# Substitutions in an antibody Fv against an Enterococcus heavy-metal transporter

The target was a heavy-metal transporter from Enterococcus, possibly a single domain of it.

Target sequence: MTSYMQTVSIDGMKCTGCATTVRNTLETNKPLSVEKIDLKKGIVTFKTDSRLSLTLINQLLKDTKYTATKEFN

Starting Fv: VH: QVQLVQSGAEVKKPGSSVKVSCKASGYTFTDFNIHWVRQAPGQGLEWMGIIVPYMGDTYYNQRFKGRVTITADESTSTAYMELSSLRSEDTAVYYCARDWGYITPLAYWGQGTLVTVSS VL: DIVMTQTPLSLSVTPGQPASISCRSSQSLRGLHGYKNLHWYLQKPGQSPQLLIYKASNRFSGVPDRFSGSGSGTDFTLKISRVEAEDVGVYYCMQYVGNRVTFGQGTKLEIK

The site centered on the target helix running from T16 to T28, with neighboring loops carrying K14, C15, K65 and Y66. Binder residues are marked HC (heavy chain) or LC (light chain), unmarked residues belong to the target, and numbering is sequential along each chain.

All structures and binding changes were computed, not measured. Each variant was built on and compared with the parent sequence, the best design up to that point.

## 1. HC D31->E/HC G101->D

HC D31, in CDR-H1, made backbone hydrogen bonds with T16 and G17, while HC G101, in CDR-H3, grazed T16 and T20. With these substitutions, predicted recognition of the target improved, and both were carried forward. HC E31 kept the backbone bonds, packed against C15 and T16, and added hydrogen bonds to T16, probably through its longer reach. HC D101 remained peripheral, but LC N37 gained a hydrogen bond to R23, and neither substitution could be credited alone.

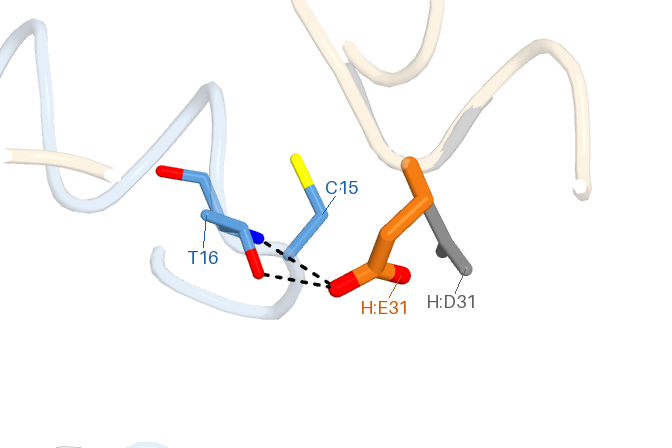
HC D31->E beside C15 and T16, with the old side chain gray, the new one orange and target residues blue. Each close-up shows one of several predicted models, with close polar atoms joined by dashes; the text goes by what most predictions agree on, which may be fewer bonds.

## 2. HC D101->L/LC R30->E

HC D101 lay at the edge of T16 and T20, and LC R30, in CDR-L1, brushed K30 and P31. Set against the parent sequence, the variant showed inferior modelled binding. Neither new side chain made much contact. The bond from LC N37 to R23 disappeared, which may have outweighed packing gained elsewhere.

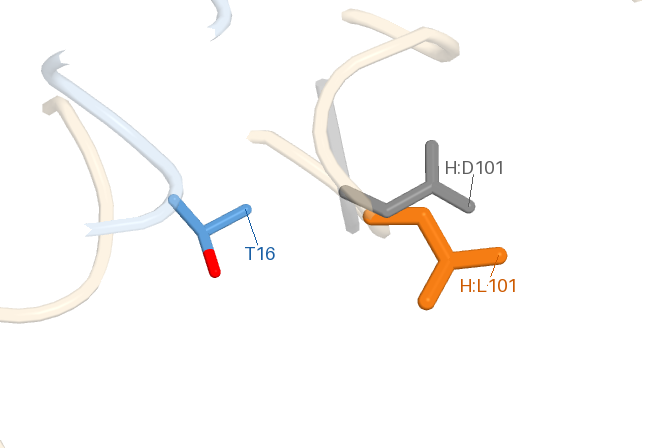
HC D101->L beside T16.

## 3. LC H33->Y

LC H33, in CDR-L1, lightly contacted S33 and E35. The substitution was predicted to leave binding about the same and was not retained. The tyrosine packed against P31, L32 and S33, suggesting that extra contact at this rim was worth little.

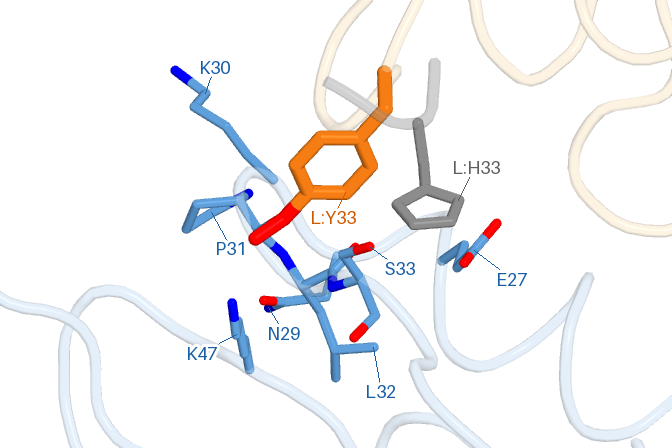
LC H33->Y near P31, L32 and S33.

## 4. HC N33->F/HC Y102->D

HC N33, in CDR-H1, lay against G17 and hydrogen-bonded to its backbone. HC Y102, in CDR-H3, covered A19, T20, R23 and I37. Predicted recognition deteriorated sharply, and no reliable complex emerged. Phenylalanine cannot supply the side-chain hydrogen bond and may have crowded the helix, although its effect was not isolated.

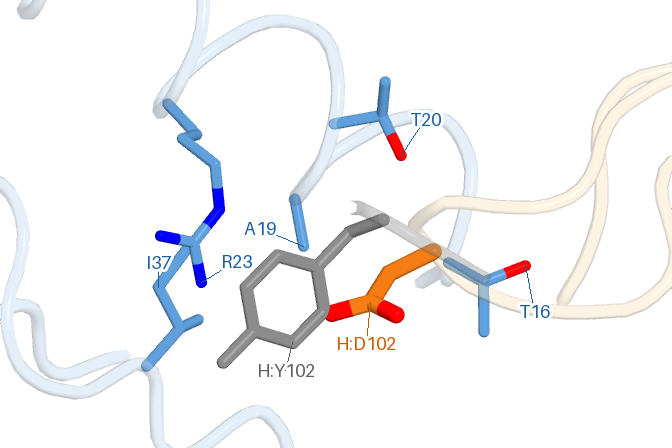
HC Y102->D with A19, T20, R23 and I37.

## 5. HC D101->L/HC Y102->N

HC D101 was marginal to the interface, whereas HC Y102 packed along the helix and bonded to R23 through its backbone. Computed binding was inferior to that of the parent sequence. HC N102 only skimmed T20 and R23, and light-chain contacts with both were lost. Reduced packing was a plausible cause, though HC L101 may have contributed.

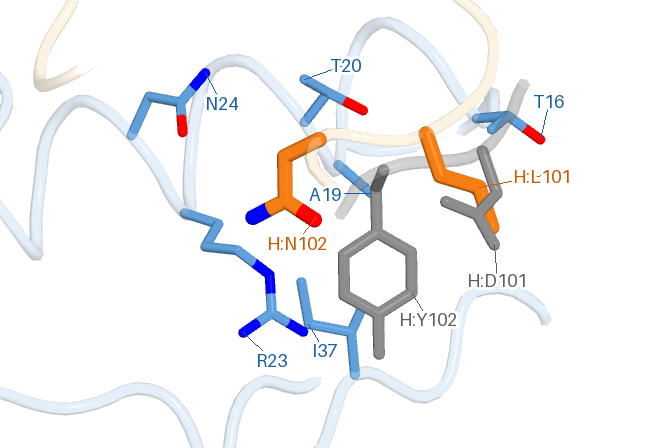
HC Y102->N/HC D101->L near T16, T20 and R23.

## 6. HC N33->D/HC Y59->F

HC N33 bonded to the G17 backbone, and HC Y59, in CDR-H2, rested on T21. The pair was predicted to weaken binding greatly, and the Fv could not be placed with confidence. Aspartate lacks the amide hydrogen-bond donor of asparagine and adds a charge, either of which might be unsuitable so close to the helix.

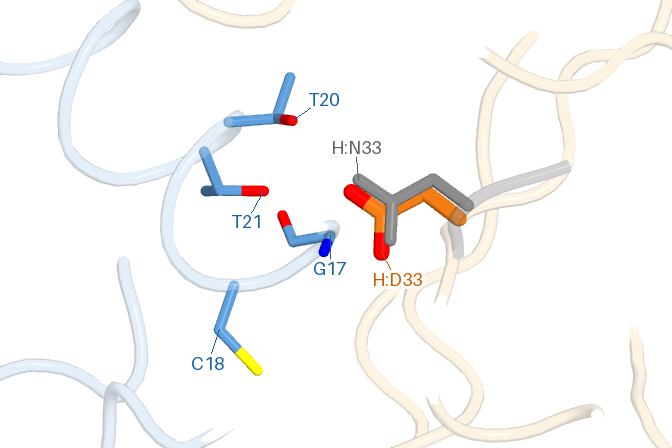
HC N33->D, overlaid on the parent pose, near G17, C18 and T21.

## 7. HC M55->D

HC M55, in CDR-H2, packed against K65 and Y66 and bonded to K65 through its backbone. Predicted recognition continued essentially unaltered, so the methionine stayed. Aspartate formed a salt bridge with K65 but gave up the backbone bond and the Y66 packing, apparently an even trade.

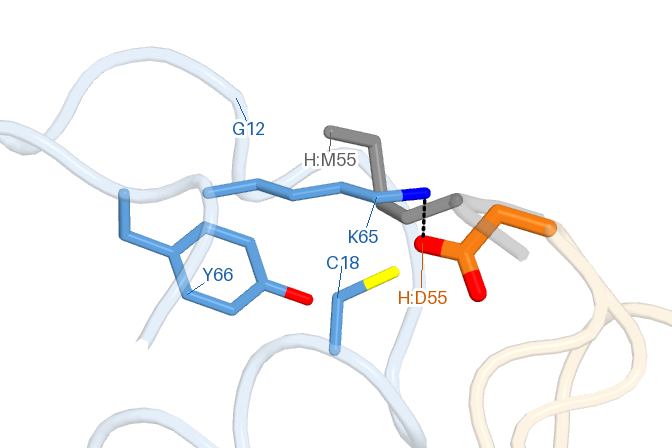
HC M55->D beside K65 and Y66.

## 8. HC D57->S/LC Y96->R

HC D57, in CDR-H2, contacted K65. LC Y96, in CDR-L3, lay against T20 and N24 and hydrogen-bonded to the latter. Modelled binding was far inferior, with no dependable pose. Both substitutions made the binder more positive, which may have been unfavorable at a site bearing R23 and K65.

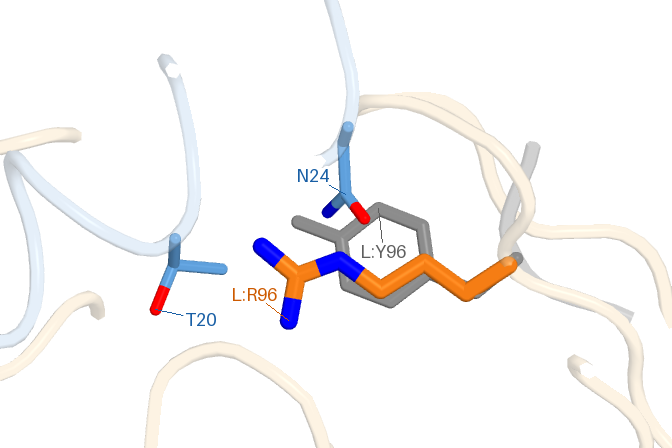
LC Y96->R, overlaid on the parent pose, with T20 and N24.

## 9. HC G56->W/HC Y102->D

HC G56, in CDR-H2, scarcely reached K65, while HC Y102 spanned the helix and I37. The substitutions were predicted to weaken binding. HC D102 packed against A19 and T20 and formed a salt bridge with R23, but light-chain hydrogen bonds to R23 and N24 were lost. The tryptophan gained no real contact and may have strained its loop.

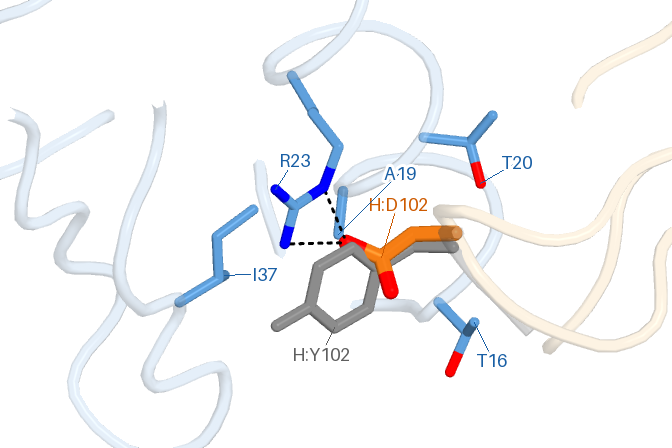
HC Y102->D near A19, T20, R23 and I37.

## 10. HC V52->Y/LC R30->K

HC V52, in CDR-H2, sat loosely among G17, C18, T21 and Y66, and LC R30 grazed K30 and P31. Predicted recognition deteriorated severely, leaving the binding mode uncertain. Crowding by the tyrosine seemed a likelier cause than the conservative change at the rim.

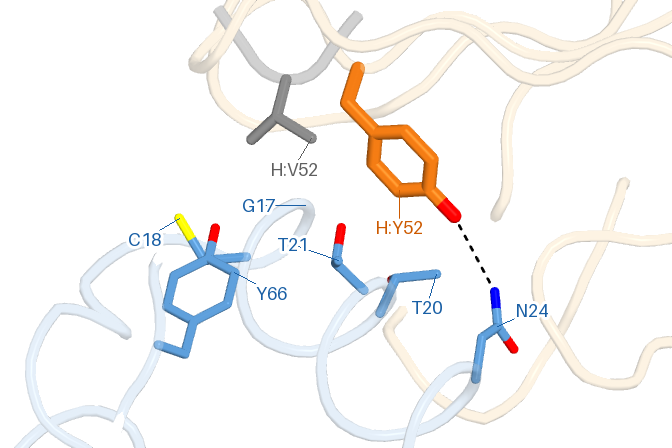
HC V52->Y among G17, C18, T21 and Y66.

## 11. HC D99->N/LC N37->L

HC D99, in CDR-H3, just reached T20, and LC N37, in CDR-L1, hydrogen-bonded to R23 and E27. Against the parent sequence, computed binding was far inferior, and no trustworthy complex was obtained. Leucine cannot make those polar contacts, but removing the HC D99 charge could also have mattered.

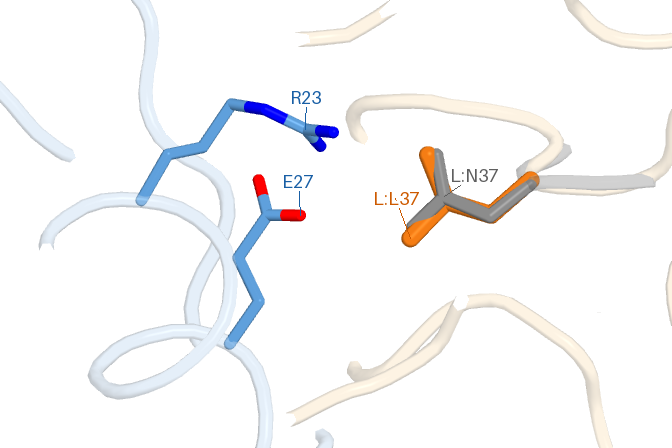
LC N37->L, overlaid on the parent pose, with R23 and E27.

## 12. HC N33->F/HC Y102->E

HC N33 held the G17 backbone, and HC Y102 lay across A19, T20, R23 and I37. The pair was predicted to weaken binding greatly, with no well-defined pose. The result matched variant 4 despite the longer acid, consistent with a problem at the shared phenylalanine.

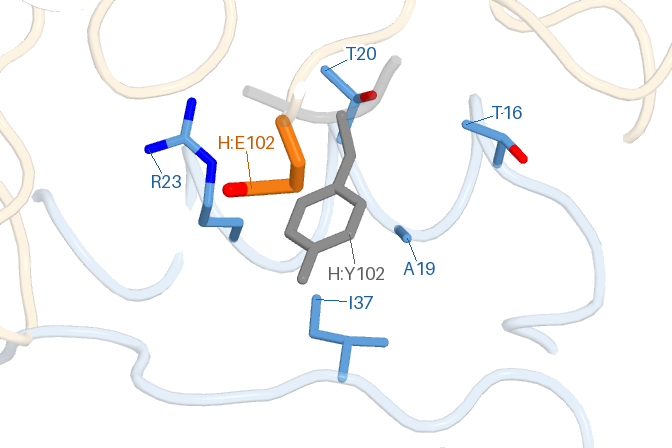
HC Y102->E, overlaid on the parent pose, near T20, R23 and I37.

## 13. HC V52->N

HC V52 made only glancing contact with G17, C18, T21 and Y66. With this substitution, predicted recognition improved, and the variant became the parent sequence. The asparagine hydrogen-bonded to Y66, while HC Y54 lost its packing against C18 and HC Y59 against T21. A small polar group within reach of Y66 apparently outweighed those losses.

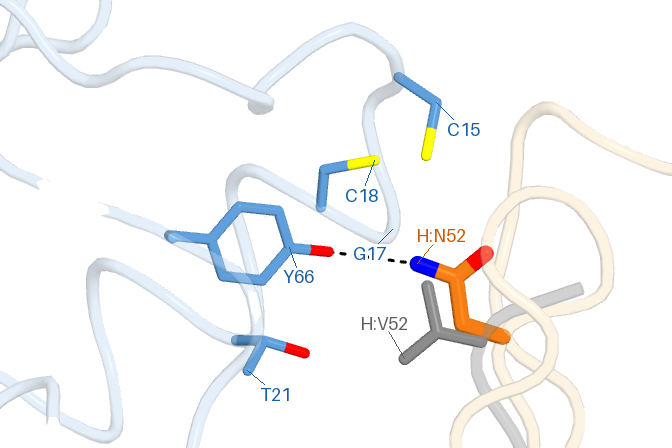
HC V52->N among G17, C18, T21 and Y66.

## 14. HC N52->D/HC I103->T

HC N52 bonded to Y66, and HC I103, in CDR-H3, leaned on R23. Modelled binding was far inferior to that of the parent sequence, and the complex was poorly defined. A charge in the confined space at HC 52, reduced nonpolar contact with R23, or both could have been responsible.

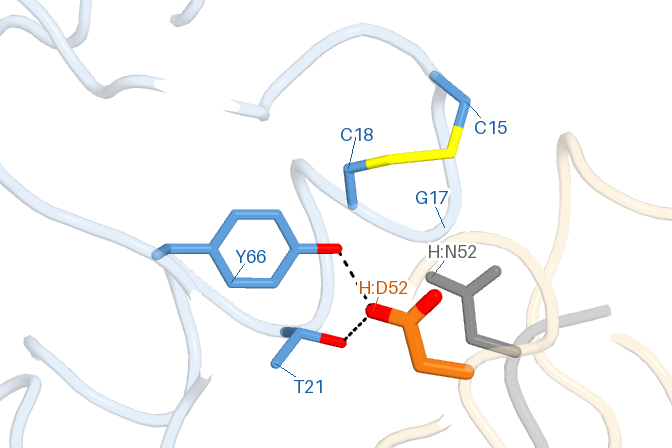
HC N52->D near C18, T21 and Y66.

## 15. HC D99->E/HC Y102->D

HC D99 grazed T20, while HC Y102 packed against A19, T20, R23 and I37 and hydrogen-bonded to the I37 backbone. The pair was predicted to strengthen binding greatly and was carried forward. HC E99 packed against T20 and hydrogen-bonded to it, probably owing to its extra methylene. HC D102 kept the A19 and T20 packing and formed a salt bridge with R23. That bridge had also appeared in variant 9, so any benefit seemed to depend on the surrounding sequence.

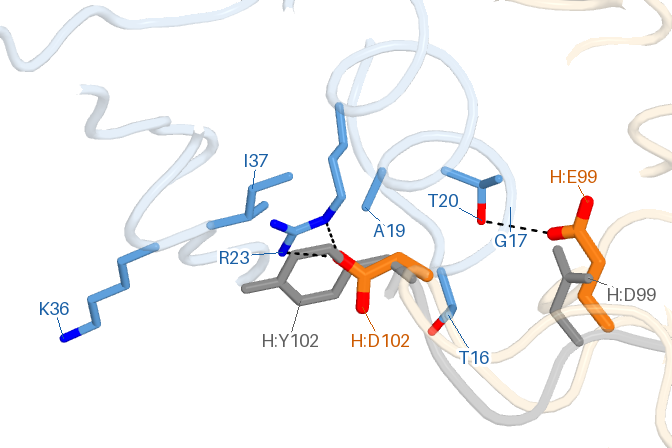
HC Y102->D/HC D99->E with A19, T20, R23 and I37.

## 16. HC N52->D/HC D101->E

HC N52 bonded to Y66, and HC D101 skirted T16 and T20. Predicted recognition deteriorated sharply. HC D52 hydrogen-bonded to T21 and Y66, and HC E101 stayed peripheral, but HC D102 and LC Y96 lost their packing on the helix. Together with variant 14, this suggested that burying a carboxylate at HC 52 cost more than its bonds returned.

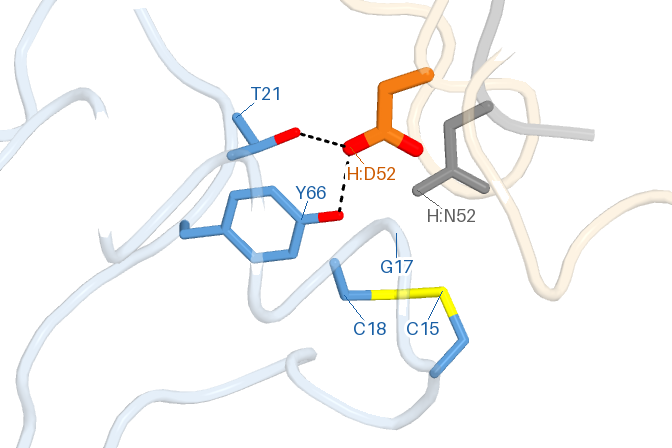
HC N52->D with G17, T21 and Y66.

## 17. LC N37->D

In the current parent sequence, LC N37 hydrogen-bonded to N24. The variant's computed binding was practically indistinguishable, and the asparagine was kept. Aspartate lost that bond and sat near the like-charged E27, so the contacts did not explain the tolerance.

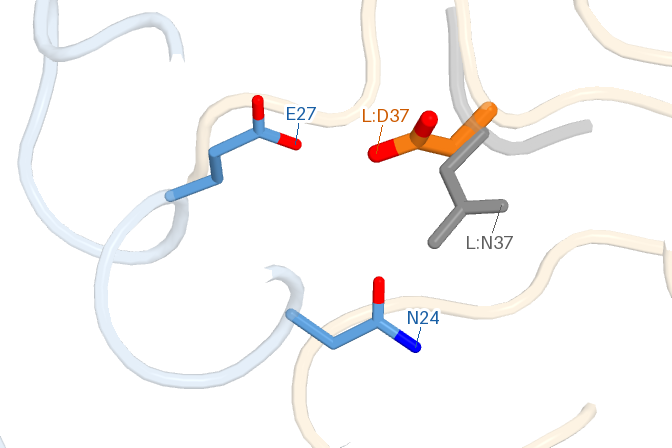
LC N37->D beside N24 and E27.

## 18. HC N33->F/LC G31->S

HC N33 bonded to the G17 backbone, and LC G31, in CDR-L1, brushed K30. The substitutions were predicted to weaken binding greatly, and no reliable pose was found. Since HC 102 was untouched this time, the result added to the suspicion that an aromatic ring did not fit against G17.

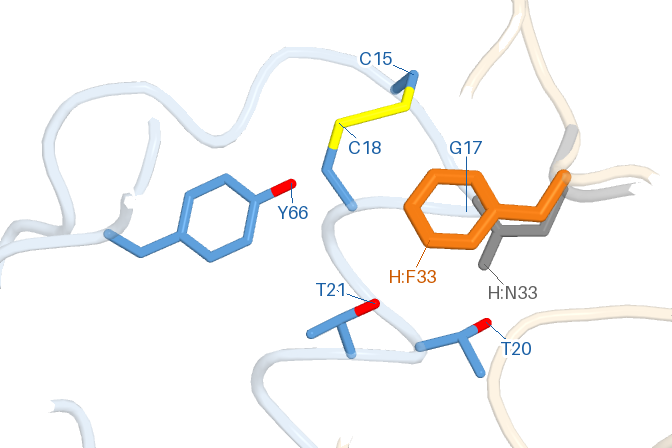
HC N33->F near G17, C18, T20 and T21.

## The resulting design and the target's preferences

The best design was variant 15, predicted to bind far better than the starting Fv. It carried HC D31->E/HC V52->N/HC D99->E/HC G101->D/HC Y102->D.

Final Fv: VH: QVQLVQSGAEVKKPGSSVKVSCKASGYTFTEFNIHWVRQAPGQGLEWMGIINPYMGDTYYNQRFKGRVTITADESTSTAYMELSSLRSEDTAVYYCAREWDDITPLAYWGQGTLVTVSS VL: DIVMTQTPLSLSVTPGQPASISCRSSQSLRGLHGYKNLHWYLQKPGQSPQLLIYKASNRFSGVPDRFSGSGSGTDFTLKISRVEAEDVGVYYCMQYVGNRVTFGQGTKLEIK

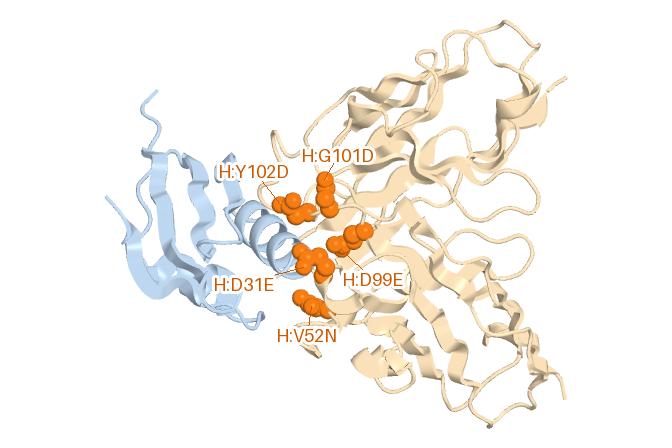
The final complex, with the target pale blue, the binder pale orange and side chains that differ from the start as orange spheres.

The predictions favored a polar, largely heavy-chain grip on the helix. Glutamates at HC 31 and HC 99 reached T16 and T20, and aspartate at HC 102 paired with R23 alongside the nonpolar HC I103, although none of these acids was introduced alone. Small neutral amides suited HC 33, against the G17 backbone, and HC 52, beside Y66, where asparagine gave the only gain traceable to a single substitution. The light chain added LC Y96 against T20 and a salt bridge from LC K55 to E27.

HC 55 and LC 37 tolerated aspartate, and LC 33 tolerated tyrosine, without predicted benefit. On the evidence of paired substitutions, the predictions favored avoiding aromatic rings or aspartate at HC 33 and HC 52, leucine at HC 101 or LC 37, and arginine at LC 96.